The binder covers a patch of β-strands and neighbouring loops where nonpolar side chains lie beside acidic and other polar ones. This surface belongs to the dTTP/UTP pyrophosphatase-like protein, isoform X2, of Montipora, possibly a single domain of it. The binder is a nanobody, numbered sequentially along its chain. All structures and binding effects here are model predictions, and experiments might show otherwise.

Target sequence: MFWKIPSKRPWKWQEELIESRYTPAEHIVCGTSPLGAPEEKKEHLIIGADTVVVLNDKILEKPKDKDNAFEMLQSLSGKNHKVFSGVTLVQGDLSKAGEDSNIVQFYEETLVSFGHLTDDVIHGYIKTGEPMDKAGSYGIQGIGGTLVKSIQGDYFNVMGFPLYHFCLQIRKLFESKTSLYK

Starting nanobody: EVQLQASGGGFVQPGGSLRLSCAASGYTSGIFGVGWFRQAPGKEREFVSAIFDPSPPITYYADSVKGRFTISRDNSKNTVYLQMNSLRAEDTATYYCAPALGLRGPRTPANYAYWGQGTQVTVSS

Computed backbone of the complex, before any changes:
């Protein structure tokens, strides 16, 4: 999953995330663009993100069919599993092909605990259709939230993007660049 | 910036063993996956093994090395190892390690970038 956004205005990304119903960090990273000047090279930040549901040493993908969804949910019942996201940030001027790019990688891990699930609960959830396009056969932000007993870590990571950690990394990138461009 | 250095190659007889190392340099490394690939002269890069960061780690092996090679990580040394046992002549290649860009496609070269210098492994009598 990739986004291409202007790297000089990181607070616009937080505003867009707010409009998409994310709760961003309280601190906003300020841009350094001169007022009113459409300047120079357009630096871009390319964001690559990938999120998986992990039970022990196995990645749980989207279910193939309803029987597979049942097997996945049964395997998660009463257990802890992890949602793991890897993020790659590539910063550079897209108008300059082949130039050195600045790359930053980070990851986020959230522990998710399911309650005990009876066969009736699992069948009822599958009947909603919600599991069928979701890794691990559940979505925490929908009806599948009723299956989750607790989490330890970032809720937005479970939704599919480690929002707080991302904002920290963005802030670090722009603070570093501000220092370089005195 | 992410930098990985592959080392530990050498000359070994068939049936022998080698351990390759892939070490990250620098302070911070947010690397969430490392893949080993190999390339013999005149051939394309071939997947060997990969390890991804969930705890416990998720490991992948090419069918040709399964049961003979073991990938592991030592977080205290920020190093990934590839233990190669029962080596065969067809294992002769330059071995490369690289960070993964994503969690899907663990066997696909396009999922990896920043290929460093490789280390030569030669298996011959």
């Amino acid at each position: 999953m990739f986004w291409k956004i202007p790297s000089k205005r990181p607070w616009k990304w937080q505003e867009e995330l707010i409009e998409s119903r994310y709760t961003p960090a309280e601190h906003i990273v300020c841009g350094t663009s001169p007022l009113g000047a459409p300047e120079e090279k357009k630096e871009h930040l390319i964001i690559g993100a990938d999120t998986v549901v992990v039970l022990n040493d196995k990645i749980l993908e989207k279910p193939k069919d309803k029987d597979n969804a049942f097997e996945m949910l049964q395997s998660l019942s009463g257990k802890n599993h992890k949602v793991f996201s890897g993020v790659t940030l590539v910063q550079g001027d897209l108008s300059k092909a082949g130039e050195d790019s600045n790359i930053v990688q980070f990851y986020e891990e959230t522990l998710v605990s399911f309650g005990h699930l009876t066969d009736d609960v699992i069948h009822g959830y599958i009947k909603t259709g919600e599991p069928m396009d979701k890794a691990g056969s559940y979505g925490i932000q929908g009806i599948g939230g009723t299956l989750v007993k607790s989490i330890q870590g970032d809720y937005f990571n479970v939704m599919g993007f480690p929002l707080y950690h991302f904002c920290l990394q963005i802030r670090k990138l722009f603070e570093s660049k501000t220092s370089l461009y005195k | 910036e992410v930098q990985l250095q592959a080392s530990g190659g050498g000359f070994v007889q068939p049936g022998g063993s080698l351990r390759l190392s892939c070490a990250a340099s620098g302070y911070t490394s947010g690397i969430f996956g490392v893949g080993w690939f190999r390339q013999a002269p005149g051939k394309e890069r071939e997947f060997v093994s990969a390890i991804f960061d969930p705890s416990p780690p998720i490991t992948y092996y090419a069918d040709s090395v399964k049961g003979r090679f073991t990938i592991s990580r030592d977080n205290s040394k920020n190093t990934v190892y590839l233990q190669m046992n029962s080596l065969r002549a067809e294992d002769t290649a330059t071995y490369y390690c690289a960070p993964a860009l994503g969690l899907r496609g663990p066997r696909t070269p396009a999922n990896y970038a920043y290929w460093g210098q490789g280390t030569q492994v030669t298996v011959s009598s």

## Round 1: D53G

Binder D53, in CDR2, lies against target F84 and Y107. Binding under D53G is predicted to improve, and the variant becomes the current lead. Glycine only grazes F84, and the backbones of binder L103 and R104 lose their hydrogen bonds to target D50. Since contacts decrease, the gain may come from removing a charge that is costly to bury beside aromatic rings.

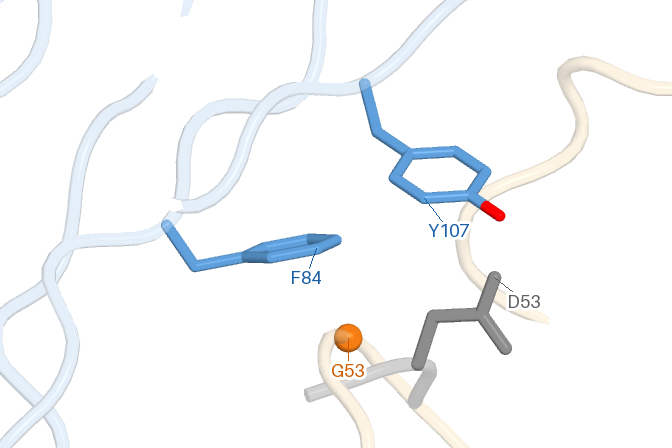
D53G beside target F84 and Y107, with the old side chain gray, the new one orange and target residues blue. These views use one predicted model apiece and draw its polar contacts as dashes; some don't hold up in repeat predictions, and the text doesn't count them.

## Round 2: F32Y+L103I

Binder F32, in CDR1, rests on target F84, G86, V87, Q105 and Y107, while L103, in CDR3, covers target D50, V52, F84 and S85. On this prediction, F32Y+L103I would make binding far weaker. No reliable pose emerges. Either the added hydroxyl or isoleucine's branch near the backbone could disturb a close fit.

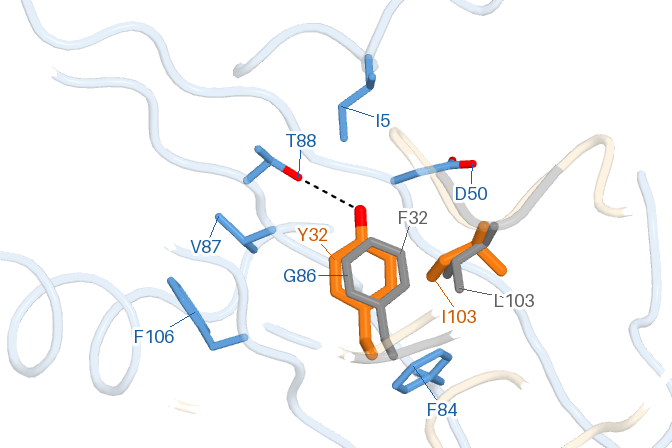
F32Y+L103I with target D50, F84, G86 and V87.

## Round 3: S55Q

Binder S55 makes a backbone hydrogen bond to target K82. Adding S55Q should leave predicted binding about the same, so the lead stands. Glutamine only brushes K82. Binder R104 regains its backbone bond to target D50, while binder G30 loses one to target F106, changes that may roughly cancel.

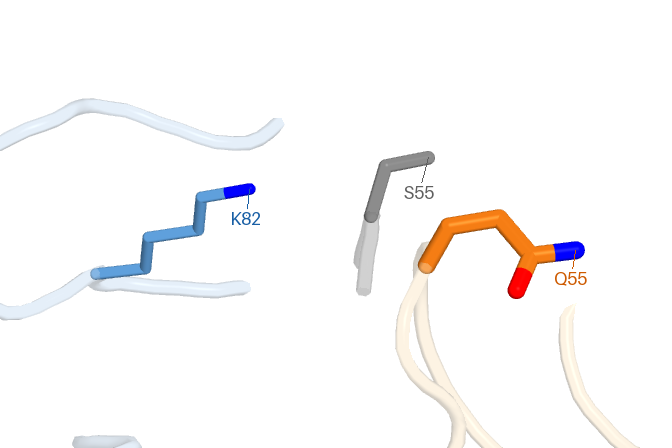
S55Q next to target K82.

## Round 4: P99V

Binder P99, in CDR3, makes only glancing contact with target Q105. With P99V, the modelled complex seems far more loosely bound, and the nanobody has no dependable placement. So slight a contact cannot explain the loss. Proline restricts the backbone and may hold CDR3 in its binding shape.

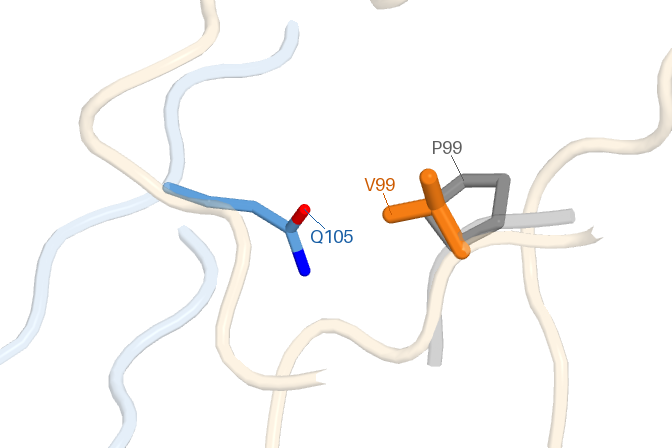
P99V near target Q105, overlaid on the earlier pose.

## Round 5: Y114L

Binder Y114, at the end of CDR3, leans on target I103. Should Y114L be made, recognition is expected to improve, and this variant becomes the current lead. Leucine keeps the contact as the pose shifts, although binder G30 loses its backbone bond to target F106. A smaller side chain may let the nanobody settle more comfortably.

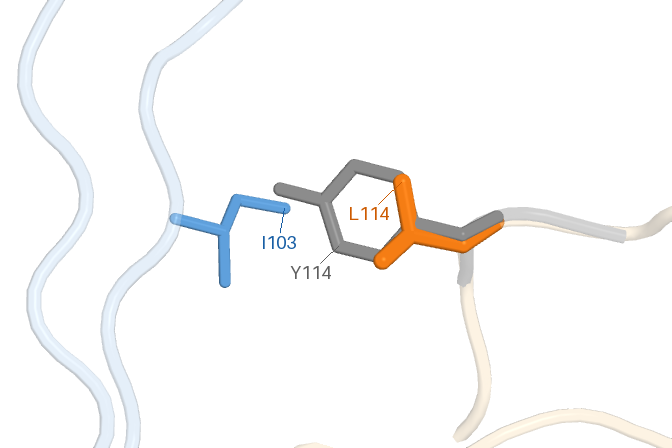
Y114L at target I103, with the old binder overlaid on the new pose.

## Round 6: G30N+G53V+L103R+L114Y

Binder G30 skims target Q105, F106 and Y107, and G53 skims target F84. Binder L103 covers target D50, V52 and F84 to G86, and L114 meets target I103. Binding under these four substitutions is predicted to be severely impaired, with no trustworthy pose. Arginine brings charge into a largely nonpolar site, but its effect cannot be separated from the others.

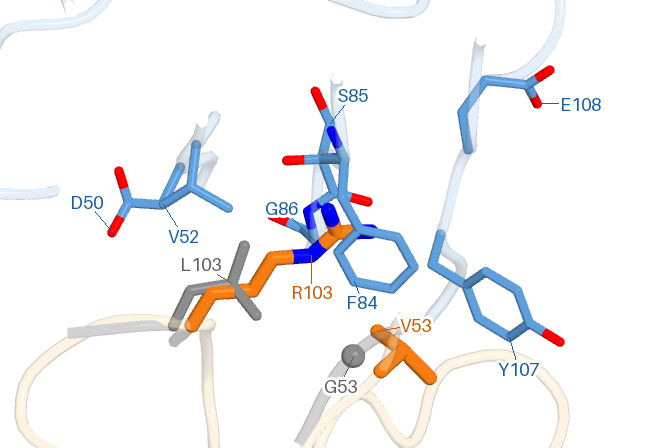
L103R and G53V with target D50, V52, F84 and Y107, overlaid on the earlier pose.

## Round 7: P54K+I58H+L101W+L114Y

Binder P54 contacts target F84 and E109, I58 contacts target V54 and I59, and L114 contacts target I103. Binder L101 touches target W3 and bonds through its backbone to target T88. On this prediction, the combination would make binding much weaker. The model cannot place the nanobody with confidence. Polar groups at nonpolar contacts and a bulky tryptophan are both plausible causes.

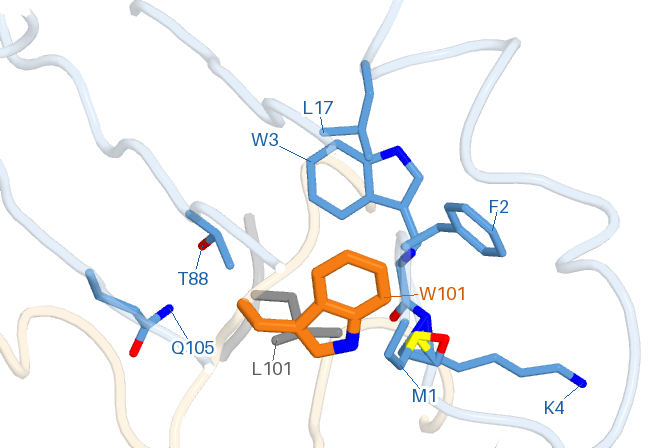
L101W near target W3, T88 and Q105, overlaid on the earlier pose.

## Round 8: L103F

Binder L103 sits against target D50, V52, F84, S85 and G86. Adding L103F should make predicted binding weaker, and the lead is kept. Phenylalanine gains a backbone bond to D50 but leaves S85 and G86 as the pose shifts. Binder L101 loses its bond to target T88, and binder R104 no longer lies against D50. With these neighbours, the ring seems awkward to accommodate.

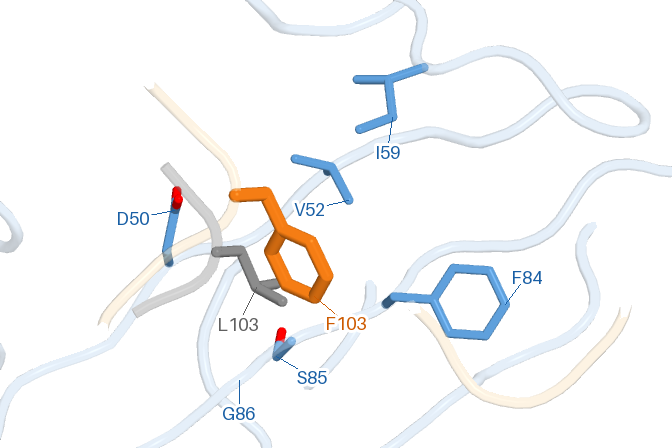
L103F among target D50, V52, F84, S85 and G86.

## Round 9: F32M+P54S+L103M+L114Y

Binder F32 and L103 flank target F84 and G86, P54 meets target F84 and E109, and L114 meets target I103. With these substitutions, the modelled complex seems much more loosely bound. In a shifted pose, M32 retains only target Y107, M103 only target V52 and F84, and Y114 no lasting contact. Binder S54 hydrogen-bonds to target K82 and E109, but binder A100 loses its bond to target Q105. New polar contacts apparently fail to repay the lost packing.

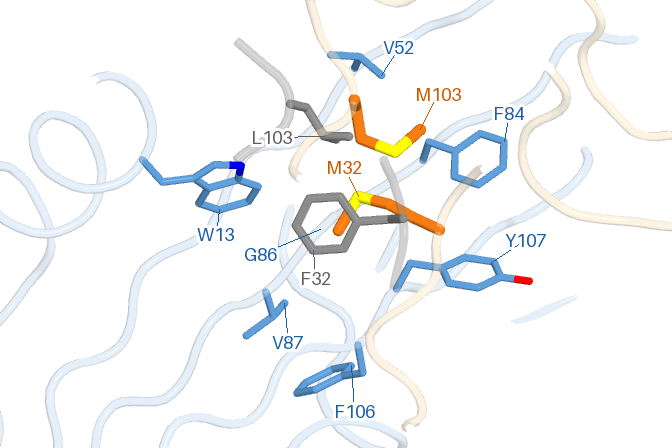
F32M and L103M with target V52, F84, G86 and Y107.

## Round 10: R104G

Binder R104 lies against target D50 and forms salt bridges with it and target E61. Should R104G be made, recognition is expected to deteriorate sharply. No convincing pose remains. Glycine leaves both carboxylates without this partner and may also loosen the loop.

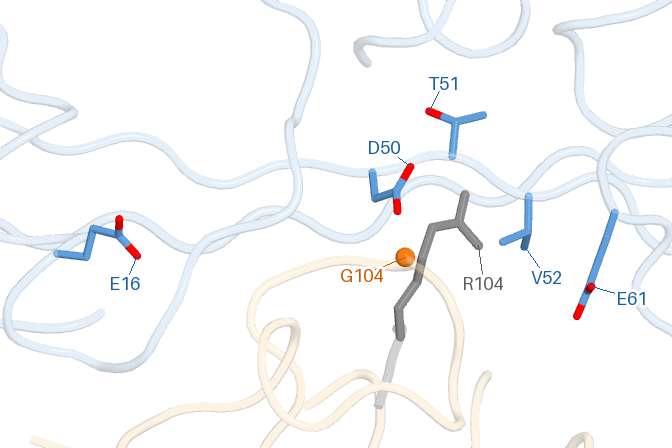
R104G near target D50, T51 and E61.

## Round 11: L103F+R104H

Binder L103 covers the patch around target V52 and F84, and R104 pairs with target D50 and E61. Binding under L103F+R104H is predicted to be roughly preserved, so the lead stays. Phenylalanine keeps leucine's contacts, histidine hydrogen-bonds to both acids, and both backbones bond to D50, though binder L101 loses its bond to target T88. Since L103F alone fares worse, histidine seems to offset the ring's cost.

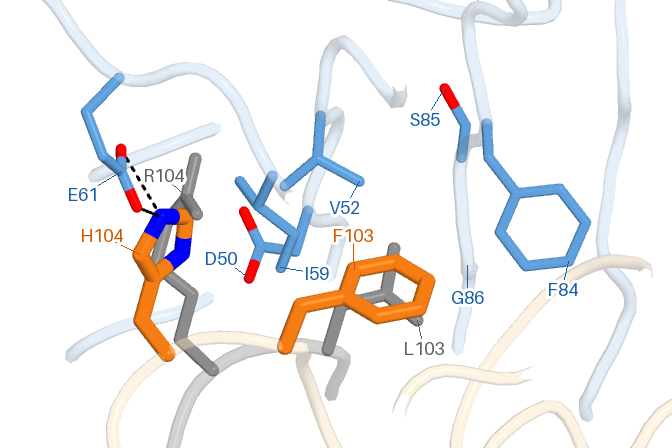
L103F+R104H with target D50, V52, E61 and F84.

## Round 12: G30V

Binder G30 lightly touches target Q105, F106 and Y107. On this prediction, G30V would make binding far weaker. Valine finds no lasting contact, the pose moves, and binder L101 loses its bond to target T88. Glycine may permit a close approach or a backbone shape that valine cannot.

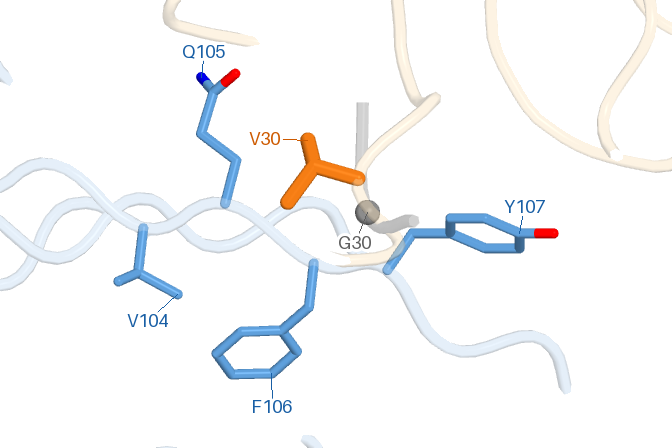
G30V beside target Q105, F106 and Y107.

## Round 13: Y27V+G53V+S55N+L103F

Binder Y27 has no stable contact, G53 grazes target F84, S55 bonds to target K82, and L103 covers the patch around target V52. Adding these four substitutions should make predicted binding tighter, and all enter the current lead.

Binder V53 rests on target F84 and Y107, P54 gains target V54, and F103 bonds through its backbone to target D50. Binder V27 stays clear and N55 only brushes K82. Binder F32 loses F84, L101 its bond to target T88, and R104 its packing against D50. Valine plausibly supplies aspartate's contacts without its charge, but no substitution can take sole credit.

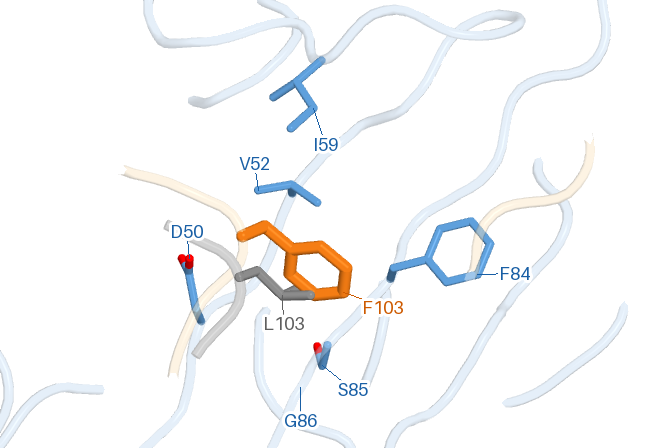
L103F with target D50, V52, F84 and S85.

## Round 14: R104H+L114A

Binder R104 holds target D50 through a salt bridge and a backbone bond, and L114 leans on target I103. With R104H+L114A, the modelled complex seems more tightly bound, and this becomes the current lead. Histidine lies against D50 and hydrogen-bonds to it and target E61. Alanine scarcely reaches I103, which binder V2 now contacts, while binder P56 gains target N56 and D57. Histidine may again suit F103, and alanine may make room for V2, but their shares are unresolved.

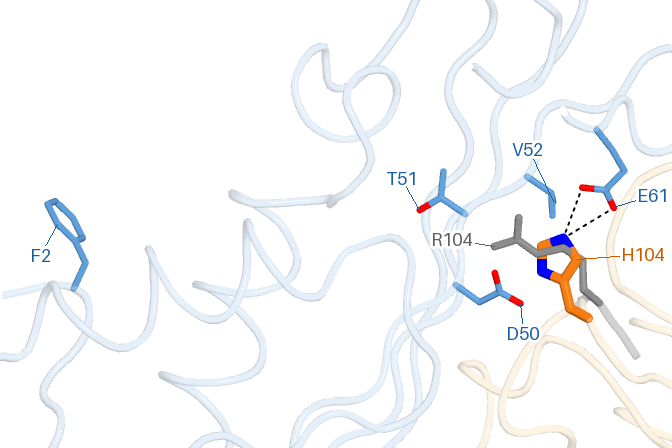
R104H with target D50, T51 and E61.

## Round 15: I31V

Binder I31 grazes target Q105 and Y107. Should I31V be made, recognition is expected to continue essentially unaltered, and the lead is retained. Valine keeps these light contacts, and binder G30 regains its backbone bond to target F106. The extra carbon of isoleucine appears to contribute little.

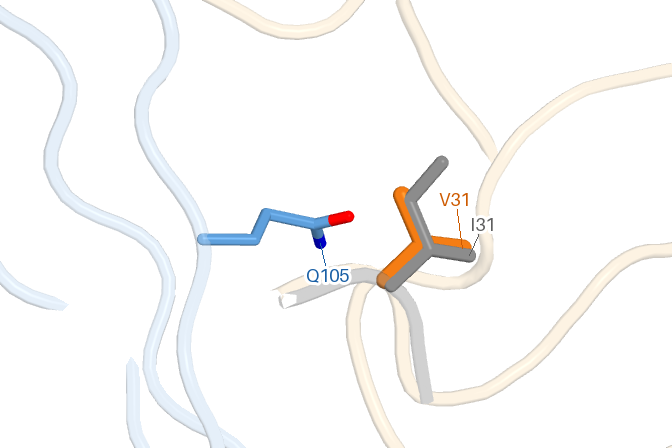
I31V beside target Q105.

## Round 16: F32W+F103Y

Binder F32 rests on target G86, Q105 and Y107, and F103 on target D50, V52, F84 and S85. Binding under F32W+F103Y is predicted to be heavily impaired, with no reliable pose. Both side chains grow and gain a polar group, which either site may be unable to accept.

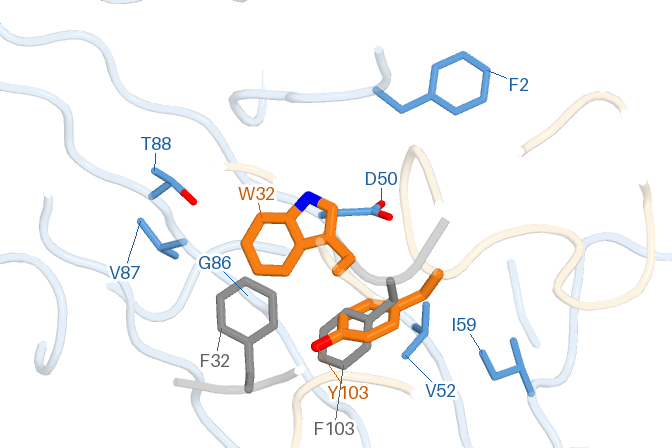
F32W+F103Y with target D50, V52, G86 and V87.

## Round 17: I31P

Binder I31 has only faint contact with target Q105 and Y107. On this prediction, I31P would make binding weaker, and it is not kept. Proline brushes Q105 alone. Because valine is tolerated, the cost probably arises from proline's constraint on the CDR1 backbone.

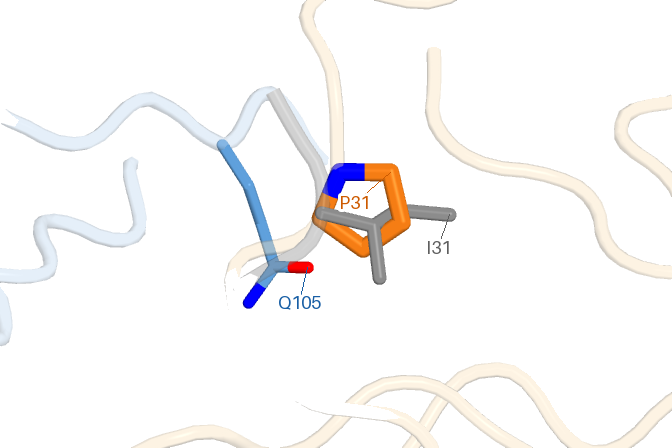
I31P beside target Q105.

## Round 18: A100V+G102H+F103Y+H104Y

Binder A100 bonds through its backbone to target Q105, and G102 skims target D50. Binder F103 covers the patch around target V52, and H104 bonds to target D50 and E61. Adding these substitutions should make predicted binding far weaker. The nanobody's placement becomes uncertain. Each side chain grows, so crowding of CDR3 is likely, though no single cause is isolated.

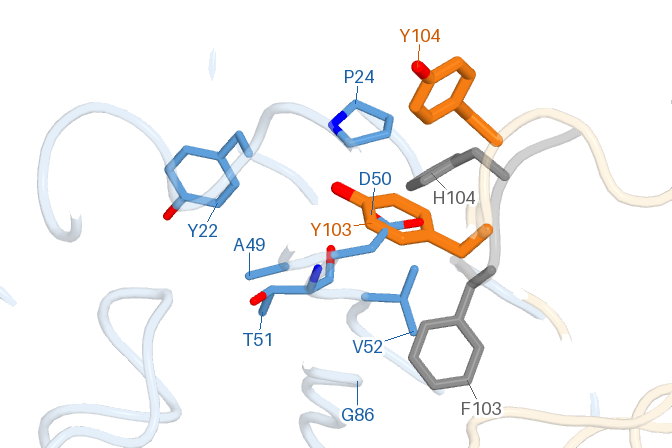
F103Y and H104Y near target D50, T51 and V52, overlaid on the earlier pose.

## What the target asks of a binder

The best design is the lead from round 14, which differs from the start by Y27V+D53V+S55N+L103F+R104H+Y114A. It is predicted to bind far better, with a confidently modelled interface.

Final nanobody: EVQLQASGGGFVQPGGSLRLSCAASGVTSGIFGVGWFRQAPGKEREFVSAIFVPNPPITYYADSVKGRFTISRDNSKNTVYLQMNSLRAEDTATYYCAPALGFHGPRTPANYAAWGQGTQVTVSS

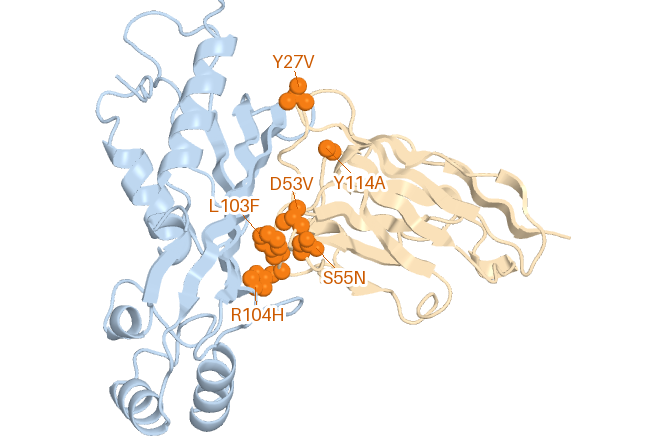
The final complex, with the target pale blue, the binder pale orange and side chains that differ from the start as orange spheres.

The predictions favor a nonpolar centre with a polar partner for the acids beside it. Binder position 103 suits leucine or phenylalanine over target V52 and F84, with the ring depending on its neighbours. Position 104 suits arginine or histidine facing target D50 and E61. Binder F32 covers target G86, Q105 and Y107, and position 53 does better uncharged and fairly small beside target F84 and Y107.

Around this centre, binder P54, P56 and I58 cover target V54 and the adjoining loop, A100 bonds to target Q105, and L101 rests on target T88. At position 114 the predictions favor something smaller than tyrosine, and binder V2 lies along target I103 to Q105.

They also favor keeping binder G30 and P99 despite their slight contacts, and avoiding proline at 31 and glycine at 104. Replacing F32, or putting tyrosine or arginine at 103, accompanies large predicted losses, although only in combinations that leave the individual cause open.